# Editing a nanobody against a DUF4176 domain-containing protein

Target, a DUF4176 domain-containing protein from Bacillota: MEDFLPIGSVVLLKNANKKLMIYGRKQLQADTGRLWDYVGCLYPEGNISADYTYMFNHLDIAEVIFTGFKNEEEEKFQILLKSIVQKKPEESNG

Starting nanobody, numbered sequentially rather than by an antibody scheme: QVQLVESGGGLVQAGGSLRLSCAASGSIPEHNVMGWYRQAPGKQRELVAAINILGDILYADSVKGRFTLSRDNAKNTVYLQMNSLKPEDTAVYYCNVFTFEDYWGQGTQVTVSS

Here is the predicted structure of the unmutated complex.
Amino acid sequence: MEDFLPIGSVVLLKNANKKLMIYGRKQLQADTGRLWDYVGCLYPEGNISADYTYMFNHLDIAEVIFTGFKNEEEEKFQILLKSIVQKKPEESNG
Amino acid sequence: QVQLVESGGGLVQAGGSLRLSCAASGSIPEHNVMGWYRQAPGKQRELVAAINILGDILYADSVKGRFTLSRDNAKNTVYLQMNSLKPEDTAVYYCNVFTFEDYWGQGTQVTVSS
Repeated sequence: MEDFLPIGSVVLLKNANKKLMIYGRKQLQADTGRLWDYVGCLYPEGNISADYTYMFNHLDIAEVIFTGFKNEEEEKFQILLKSIVQKKPEESNG
Repeated sequence: QVQLVESGGGLVQAGGSLRLSCAASGSIPEHNVMGWYRQAPGKQRELVAAINILGDILYADSVKGRFTLSRDNAKNTVYLQMNSLKPEDTAVYYCNVFTFEDYWGQGTQVTVSS
């Protein structure tokens, strides 16, 4: 429904003091199959290792510190992102 | 590989209508965006309209209200209904399929005479 924040956006999550930079969107967590709105790395350290990769949803964001670059390419990508939805998971197989 | 087959271009008088179609075949990822770009001589290629598999659509401001993009997912085909055509709509129109890379049709000429 709402637009996703662009990559390069810097945010604070609820109940957190460490800033994150968004570098991925609409990605599956490998071990759970859960679909997350965002993947972030530590700000300003960057993507220093997989141990400091954070997956979260838009509703987990308390504050947007900086909104990333947005152009026509990003607008088109936004409509692709909207089509990526949580598939009916294995838990429905019973 | 994705292959795109375009049709429907041509010459039309200002105020007229044309309908473009583009059928995609090959290895098309499930989550894709299909649509149209256009390029007039001496200008950069610009987005006209794009549609995802759920029917969300992006239109360029210059065509809103005049052009309608639709999609038949079963046929991997998009249609661009172009109404109230203006001479400034004259361009080569390229079909596009986008996922993490772009696939392009060969283009179809649309010429709008005043």

However plausible they seem, all structures and binding effects here are computed predictions, not measurements.

## 1. D102L

Does D102L, in CDR3, affect how the nanobody is predicted to bind the target?

It seems to: predicted binding weakens. The nanobody's D102 forms a salt bridge with the target's K76, and with leucine there is no reliable bound model. Leucine is similar in size but uncharged, so the lost charge pairing is the likely cause. The starting design remains the reference, the best so far, to which each new edit is applied.

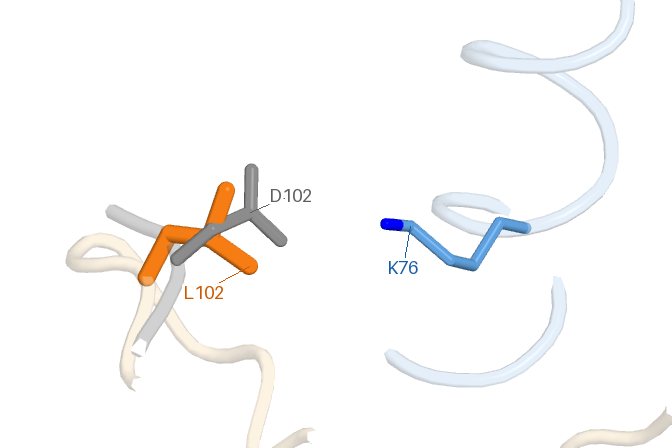
D102L is shown near the target's K76, with the old side chain gray, the new one orange and target residues blue. These views use one predicted model apiece and draw its polar contacts as dashes; the discussion ignores those that don't recur across predictions.

## 2. N52Y and D56H

Would the nanobody be expected to bind better or worse after N52Y and D56H, both in CDR2?

Much worse, apparently, and both are dropped. In the reference, N52 hydrogen-bonds to the backbone of the target's I79 and rests against I79 and S83, while D56 only grazes the target's I79 and K82. The edited nanobody finds no convincing placement. Tyrosine may be too bulky for a spot so near the target's backbone, but the two edits cannot be judged separately.

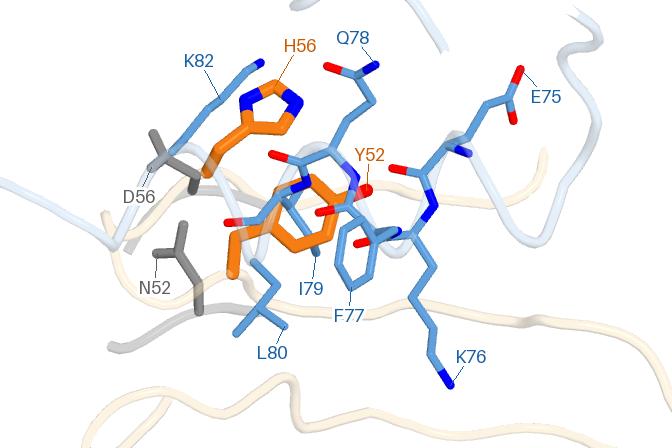
N52Y and D56H are overlaid on the reference pose, near target residues including I79 and K82.

## 3. H31N

What verdict would you give H31N, in CDR1, for predicted binding?

Favourable; predicted binding goes up, and this design becomes the reference. H31 hydrogen-bonds to the backbone of the target's S83 and leans on I84, whereas the smaller asparagine only brushes L80, S83 and I84. Lighter contact does not readily explain the gain.

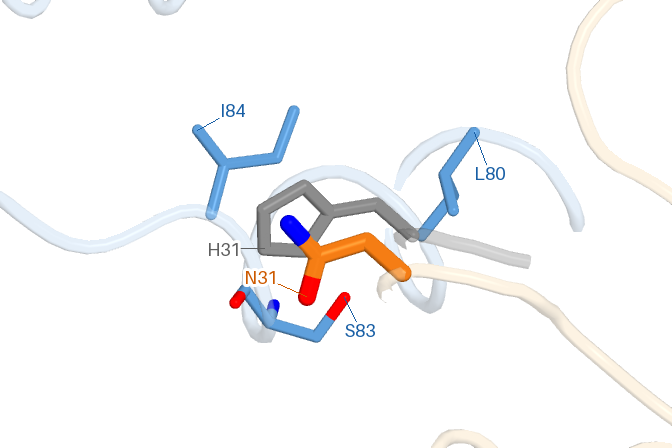
H31N is shown beside the target's L80, S83 and I84.

## 4. D56P

Does D56P, in CDR2, improve predicted recognition of the target?

No, predicted recognition worsens sharply, and the edit is discarded. D56 makes only glancing contact with the target's I79 and K82, yet the proline version cannot be placed with confidence. Proline restricts the backbone and lacks an amide hydrogen, so it may distort the loop that also carries the nanobody's N52.

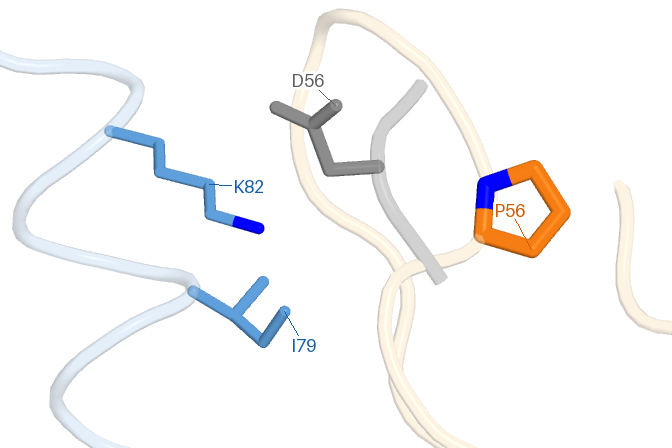
D56P is overlaid on the reference pose, beside the target's I79 and K82.

## 5. N96W

Would N96W, in CDR3, be expected to disrupt binding?

No, predicted binding looks undisturbed, though with no gain the reference stands. N96 hydrogen-bonds to the target's K76, and tryptophan lies against that lysine instead. The nanobody also loses the hydrogen bond from Y37 to K76, and the contacts of L47 with the target's E72 and of I53 with S83. Packing a broad ring against the lysine may offset those losses.

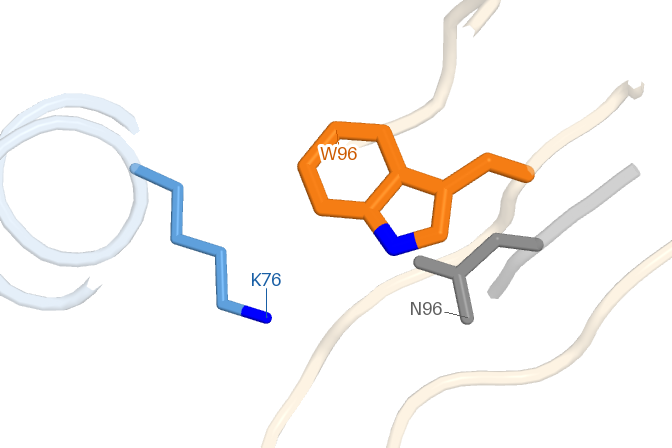
N96W is shown next to the target's K76.

## 6. F98V

Does F98V, in CDR3, make a difference to predicted binding?

It seems to: predicted binding weakens greatly, so F98 stays. Its ring sits against K76, F77 and L80 on the target's helix, and valine yields no dependable model of the complex. Valine is hydrophobic too, but probably too short to cover this patch.

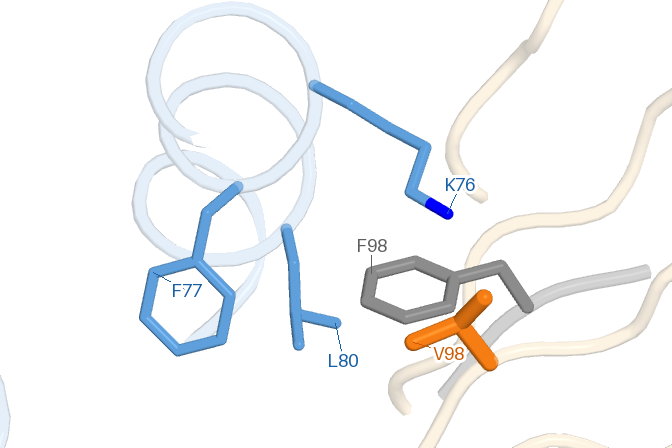
F98V is shown with the target's K76, F77 and L80.

## 7. D56K

Should the model bind better or worse after D56K, in CDR2?

Worse, apparently, and the reference is unchanged. D56 lightly touches the target's I79 and K82, while lysine keeps only the faint contact with I79. The edit puts a positive charge near the positive K82, so repulsion is a reasonable inference.

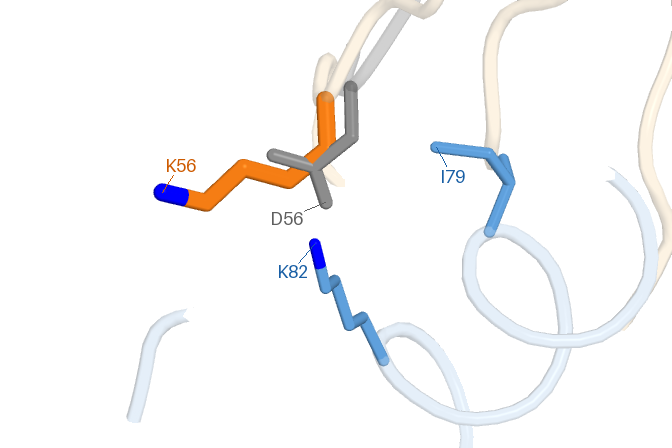
D56K is shown near the target's I79 and K82.

## 8. N52S

What is your verdict on N52S, in CDR2, for predicted binding?

Unfavourable; predicted binding goes down, and N52 is retained. Serine loses asparagine's hydrogen bond to the backbone of the target's I79 and merely skims I79 and S83. The nanobody's neighbouring I53 also loses its contact with S83. Although polar, serine seems too short to do the amide's job.

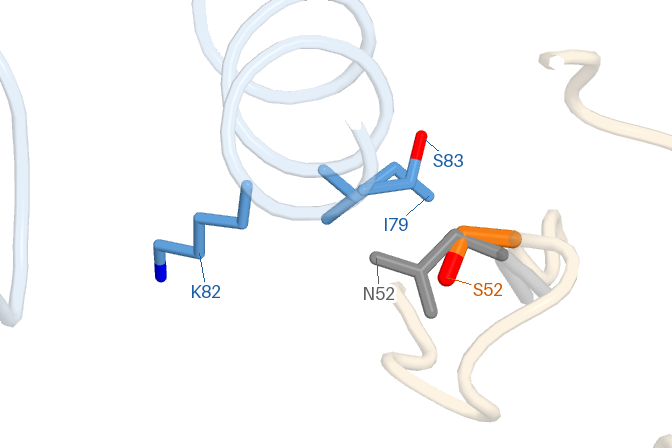
N52S is shown with the target's I79, K82 and S83.

## 9. N52Q and F98W

Do N52Q in CDR2 and F98W in CDR3 confer better recognition in the model?

No, predicted recognition is far poorer, and neither is kept. With no trustworthy bound structure, there is no sign that glutamine preserves the bond to the backbone of the target's I79, or tryptophan the packing on K76, F77 and L80. Both edits keep the general chemistry while adding size, so either could overfill a close-fitting site.

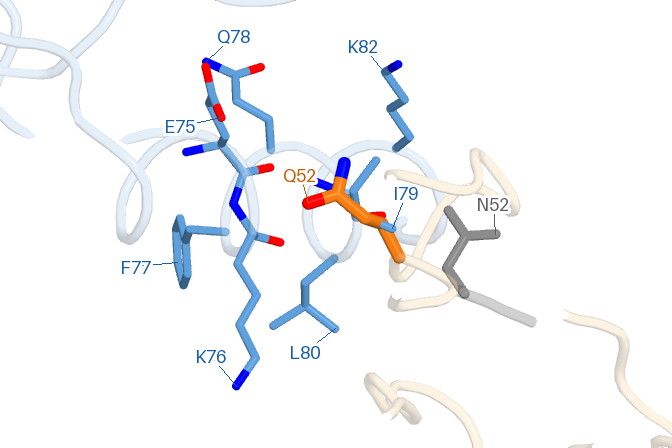
N52Q is overlaid on the reference pose, near target residues including I79 and K82.

## 10. I53R and L54F

Would I53R and L54F, both in CDR2, disrupt predicted binding?

No, predicted binding is about the same, so the reference stays. I53 and L54 both rest on the target's S83. After the edits, R53 hydrogen-bonds to the S83 backbone, F54 reaches both S83 and V85, and the nanobody's N31 settles against the target's I84. This edge, where the target's helix gives way to a loop, appears to accommodate larger side chains without rewarding the added contacts.

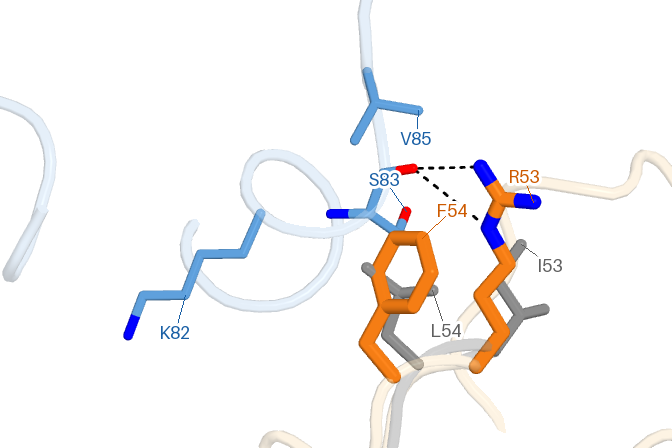
I53R and L54F are shown beside the target's K82, S83 and V85.

## 11. N31W

Does N31W, in CDR1, affect predicted binding?

It seems to: predicted binding weakens, and N31 stays. Where asparagine brushes the target's L80, S83 and I84, tryptophan presses on L80 and I84. The nanobody's E30 gains packing against the target's K87, while L47 loses touch with E72. These contacts do not clearly explain the decline, but asparagine now outperforms both histidine and tryptophan, suggesting that a compact side chain suits this position.

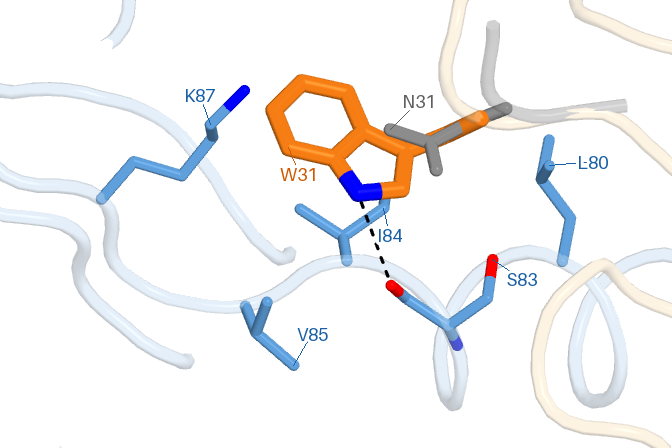
N31W is shown among target residues including L80, I84 and K87.

## 12. V33W

Would you expect better or worse binding after V33W, in CDR1?

Far worse, by prediction, so V33 is retained. Valine nestles against the target's hydrophobic I79 and L80, and the tryptophan design has no credible bound arrangement. The space probably fits a small nonpolar group, and a double ring may push the helix away.

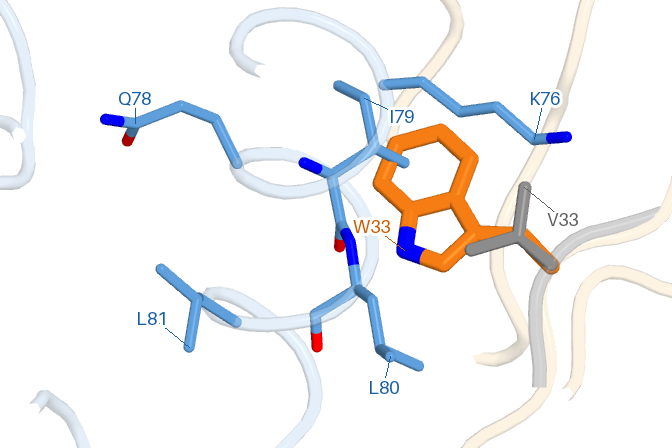
V33W is overlaid on the reference pose, near target residues including I79 and L80.

## 13. A50L

What verdict does A50L, in CDR2, earn for predicted binding?

Favourable; predicted binding rises, and this design is the new reference. A50 has no consistent contact with the target, but leucine reaches the target's K76. It plausibly fills a gap beside the hydrocarbon stretch of that lysine. The gain comes even though the nanobody's L47 and I53 lose their contacts with the target's E72 and S83, respectively.

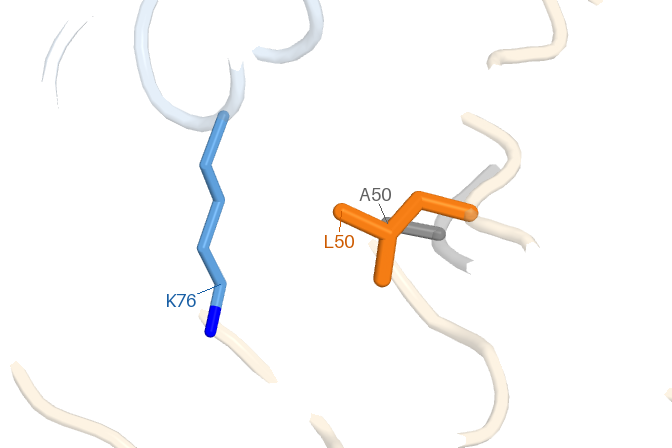
A50L is shown next to the target's K76.

## 14. F98Y and F100Y

Do F98Y and F100Y, both in CDR3, improve predicted recognition?

Yes, predicted recognition improves, and both join the reference. Y98 keeps phenylalanine's packing on the target's K76, F77 and L80. F100 contacts the target's F77, and Y100 extends that to L80. Tyrosine preserves the flat ring and adds a hydroxyl, though no new hydrogen bond to the target appears. Wider coverage of the hydrophobic patch may help, but neither edit can be credited alone.

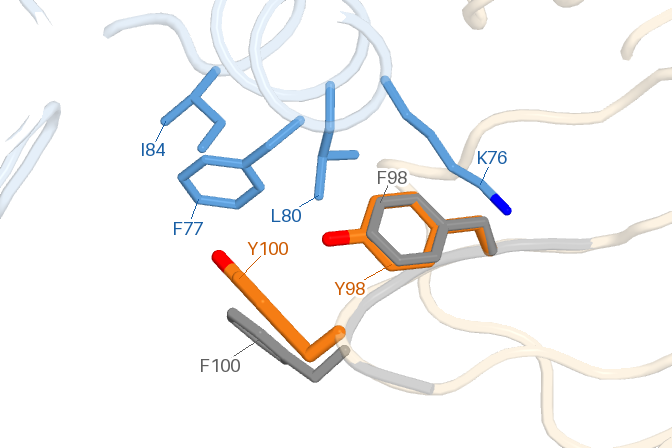
F98Y and F100Y are shown with the target's K76, F77, L80 and I84.

## 15. N52L and Y100I

Would N52L in CDR2 and Y100I in CDR3 disrupt binding in the model?

Yes, predicted binding is severely disrupted, and both are dropped. No bound structure emerges with any certainty. Leucine's side chain cannot make N52's hydrogen bond to the backbone of the target's I79, and isoleucine lacks the ring that Y100 lays on the target's F77 and L80. Either loss, or both, could be responsible.

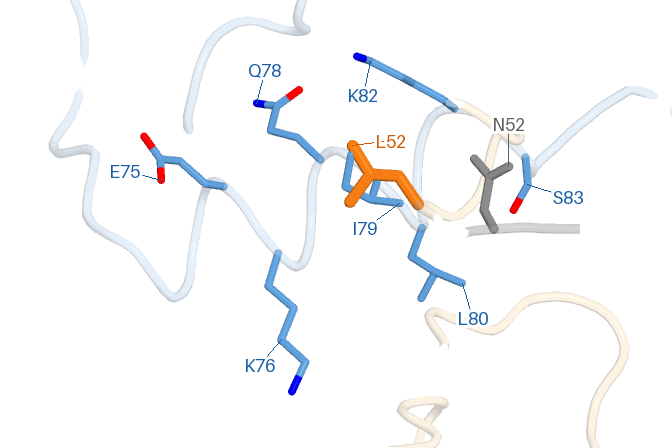
N52L is overlaid on the reference pose, near target residues including I79 and S83.

## 16. N52A

Does N52A, in CDR2, change predicted binding?

It seems to: predicted binding falls steeply, so the reference stands. Alanine gives up the hydrogen bond to the backbone of the target's I79 and scarcely reaches I79 or S83. Like serine, it is tested alone, and together they suggest that this site needs asparagine's combination of reach and hydrogen bonding. The paired edits at this position are consistent with that reading.

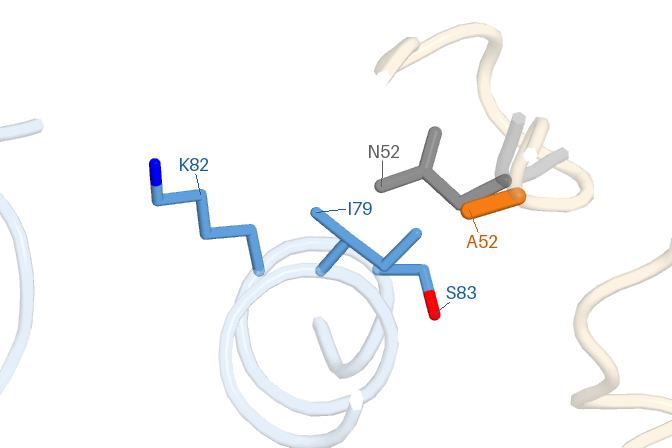
N52A is shown with the target's I79, K82 and S83.

## 17. D56N

Is the nanobody predicted to bind better or worse after D56N, in CDR2?

Neither; predicted binding is similar, and D56 stays. In the current reference, D56 lies against the target's K82, and asparagine does the same. The negative charge therefore seems dispensable when shape and polarity are preserved, although lysine and proline both fare worse here.

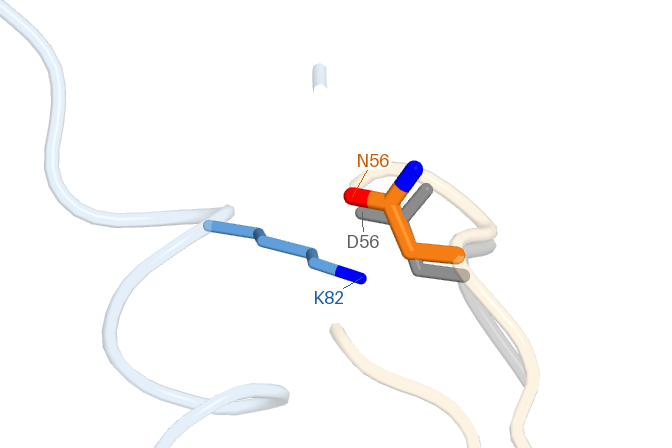
D56N is shown beside the target's K82.

## The resulting nanobody

The best design is design 14, which carries H31N, A50L, F98Y and F100Y. It is predicted to bind far better than the starting nanobody, with moderate confidence in the modelled interface.

Final sequence: QVQLVESGGGLVQAGGSLRLSCAASGSIPENNVMGWYRQAPGKQRELVALINILGDILYADSVKGRFTLSRDNAKNTVYLQMNSLKPEDTAVYYCNVYTYEDYWGQGTQVTVSS

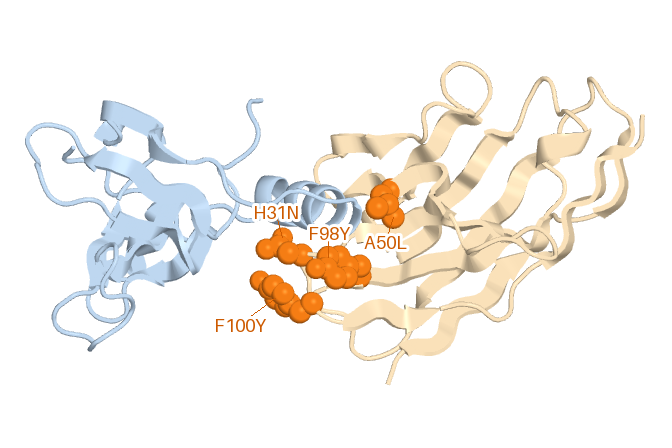
The final complex is shown with the target pale blue, the nanobody pale orange and the side chains that differ from the start as orange spheres.

## What this target wants from a binder

The predictions favor a binder that covers the target's helix from E75 to S83 and reaches K87 in the following loop.

Around the target's K76, they favor an acidic side chain at nanobody position 102 and a leucine at 50 for packing. The framework residue Y37 and CDR3's N96 add hydrogen bonds to this lysine, though a tryptophan at 96 can stand in for them.

On the hydrophobic face formed by the target's F77, I79 and L80, they favor aromatic rings at 98 and 100, best as the tyrosine pair, and a small valine at 33. Asparagine at 52, bonded to the target's I79 backbone, appears especially hard to replace: every design that changes it fares worse.

Toward the edges, they favor a compact asparagine at 31 and aspartate or asparagine at 56, while 53 and 54 seem more permissive. The nanobody's E30 pairs with the target's K87 and its L58 rests on E75 and I79, but neither position is tested.

The predictions argue against tryptophan at 31 or 33, shrinking 52 or 98, a nonpolar replacement for the acid at 102, and proline or lysine at 56. Extra contacts alone do not ensure better predicted binding, so each side chain should match the space and chemistry of its site.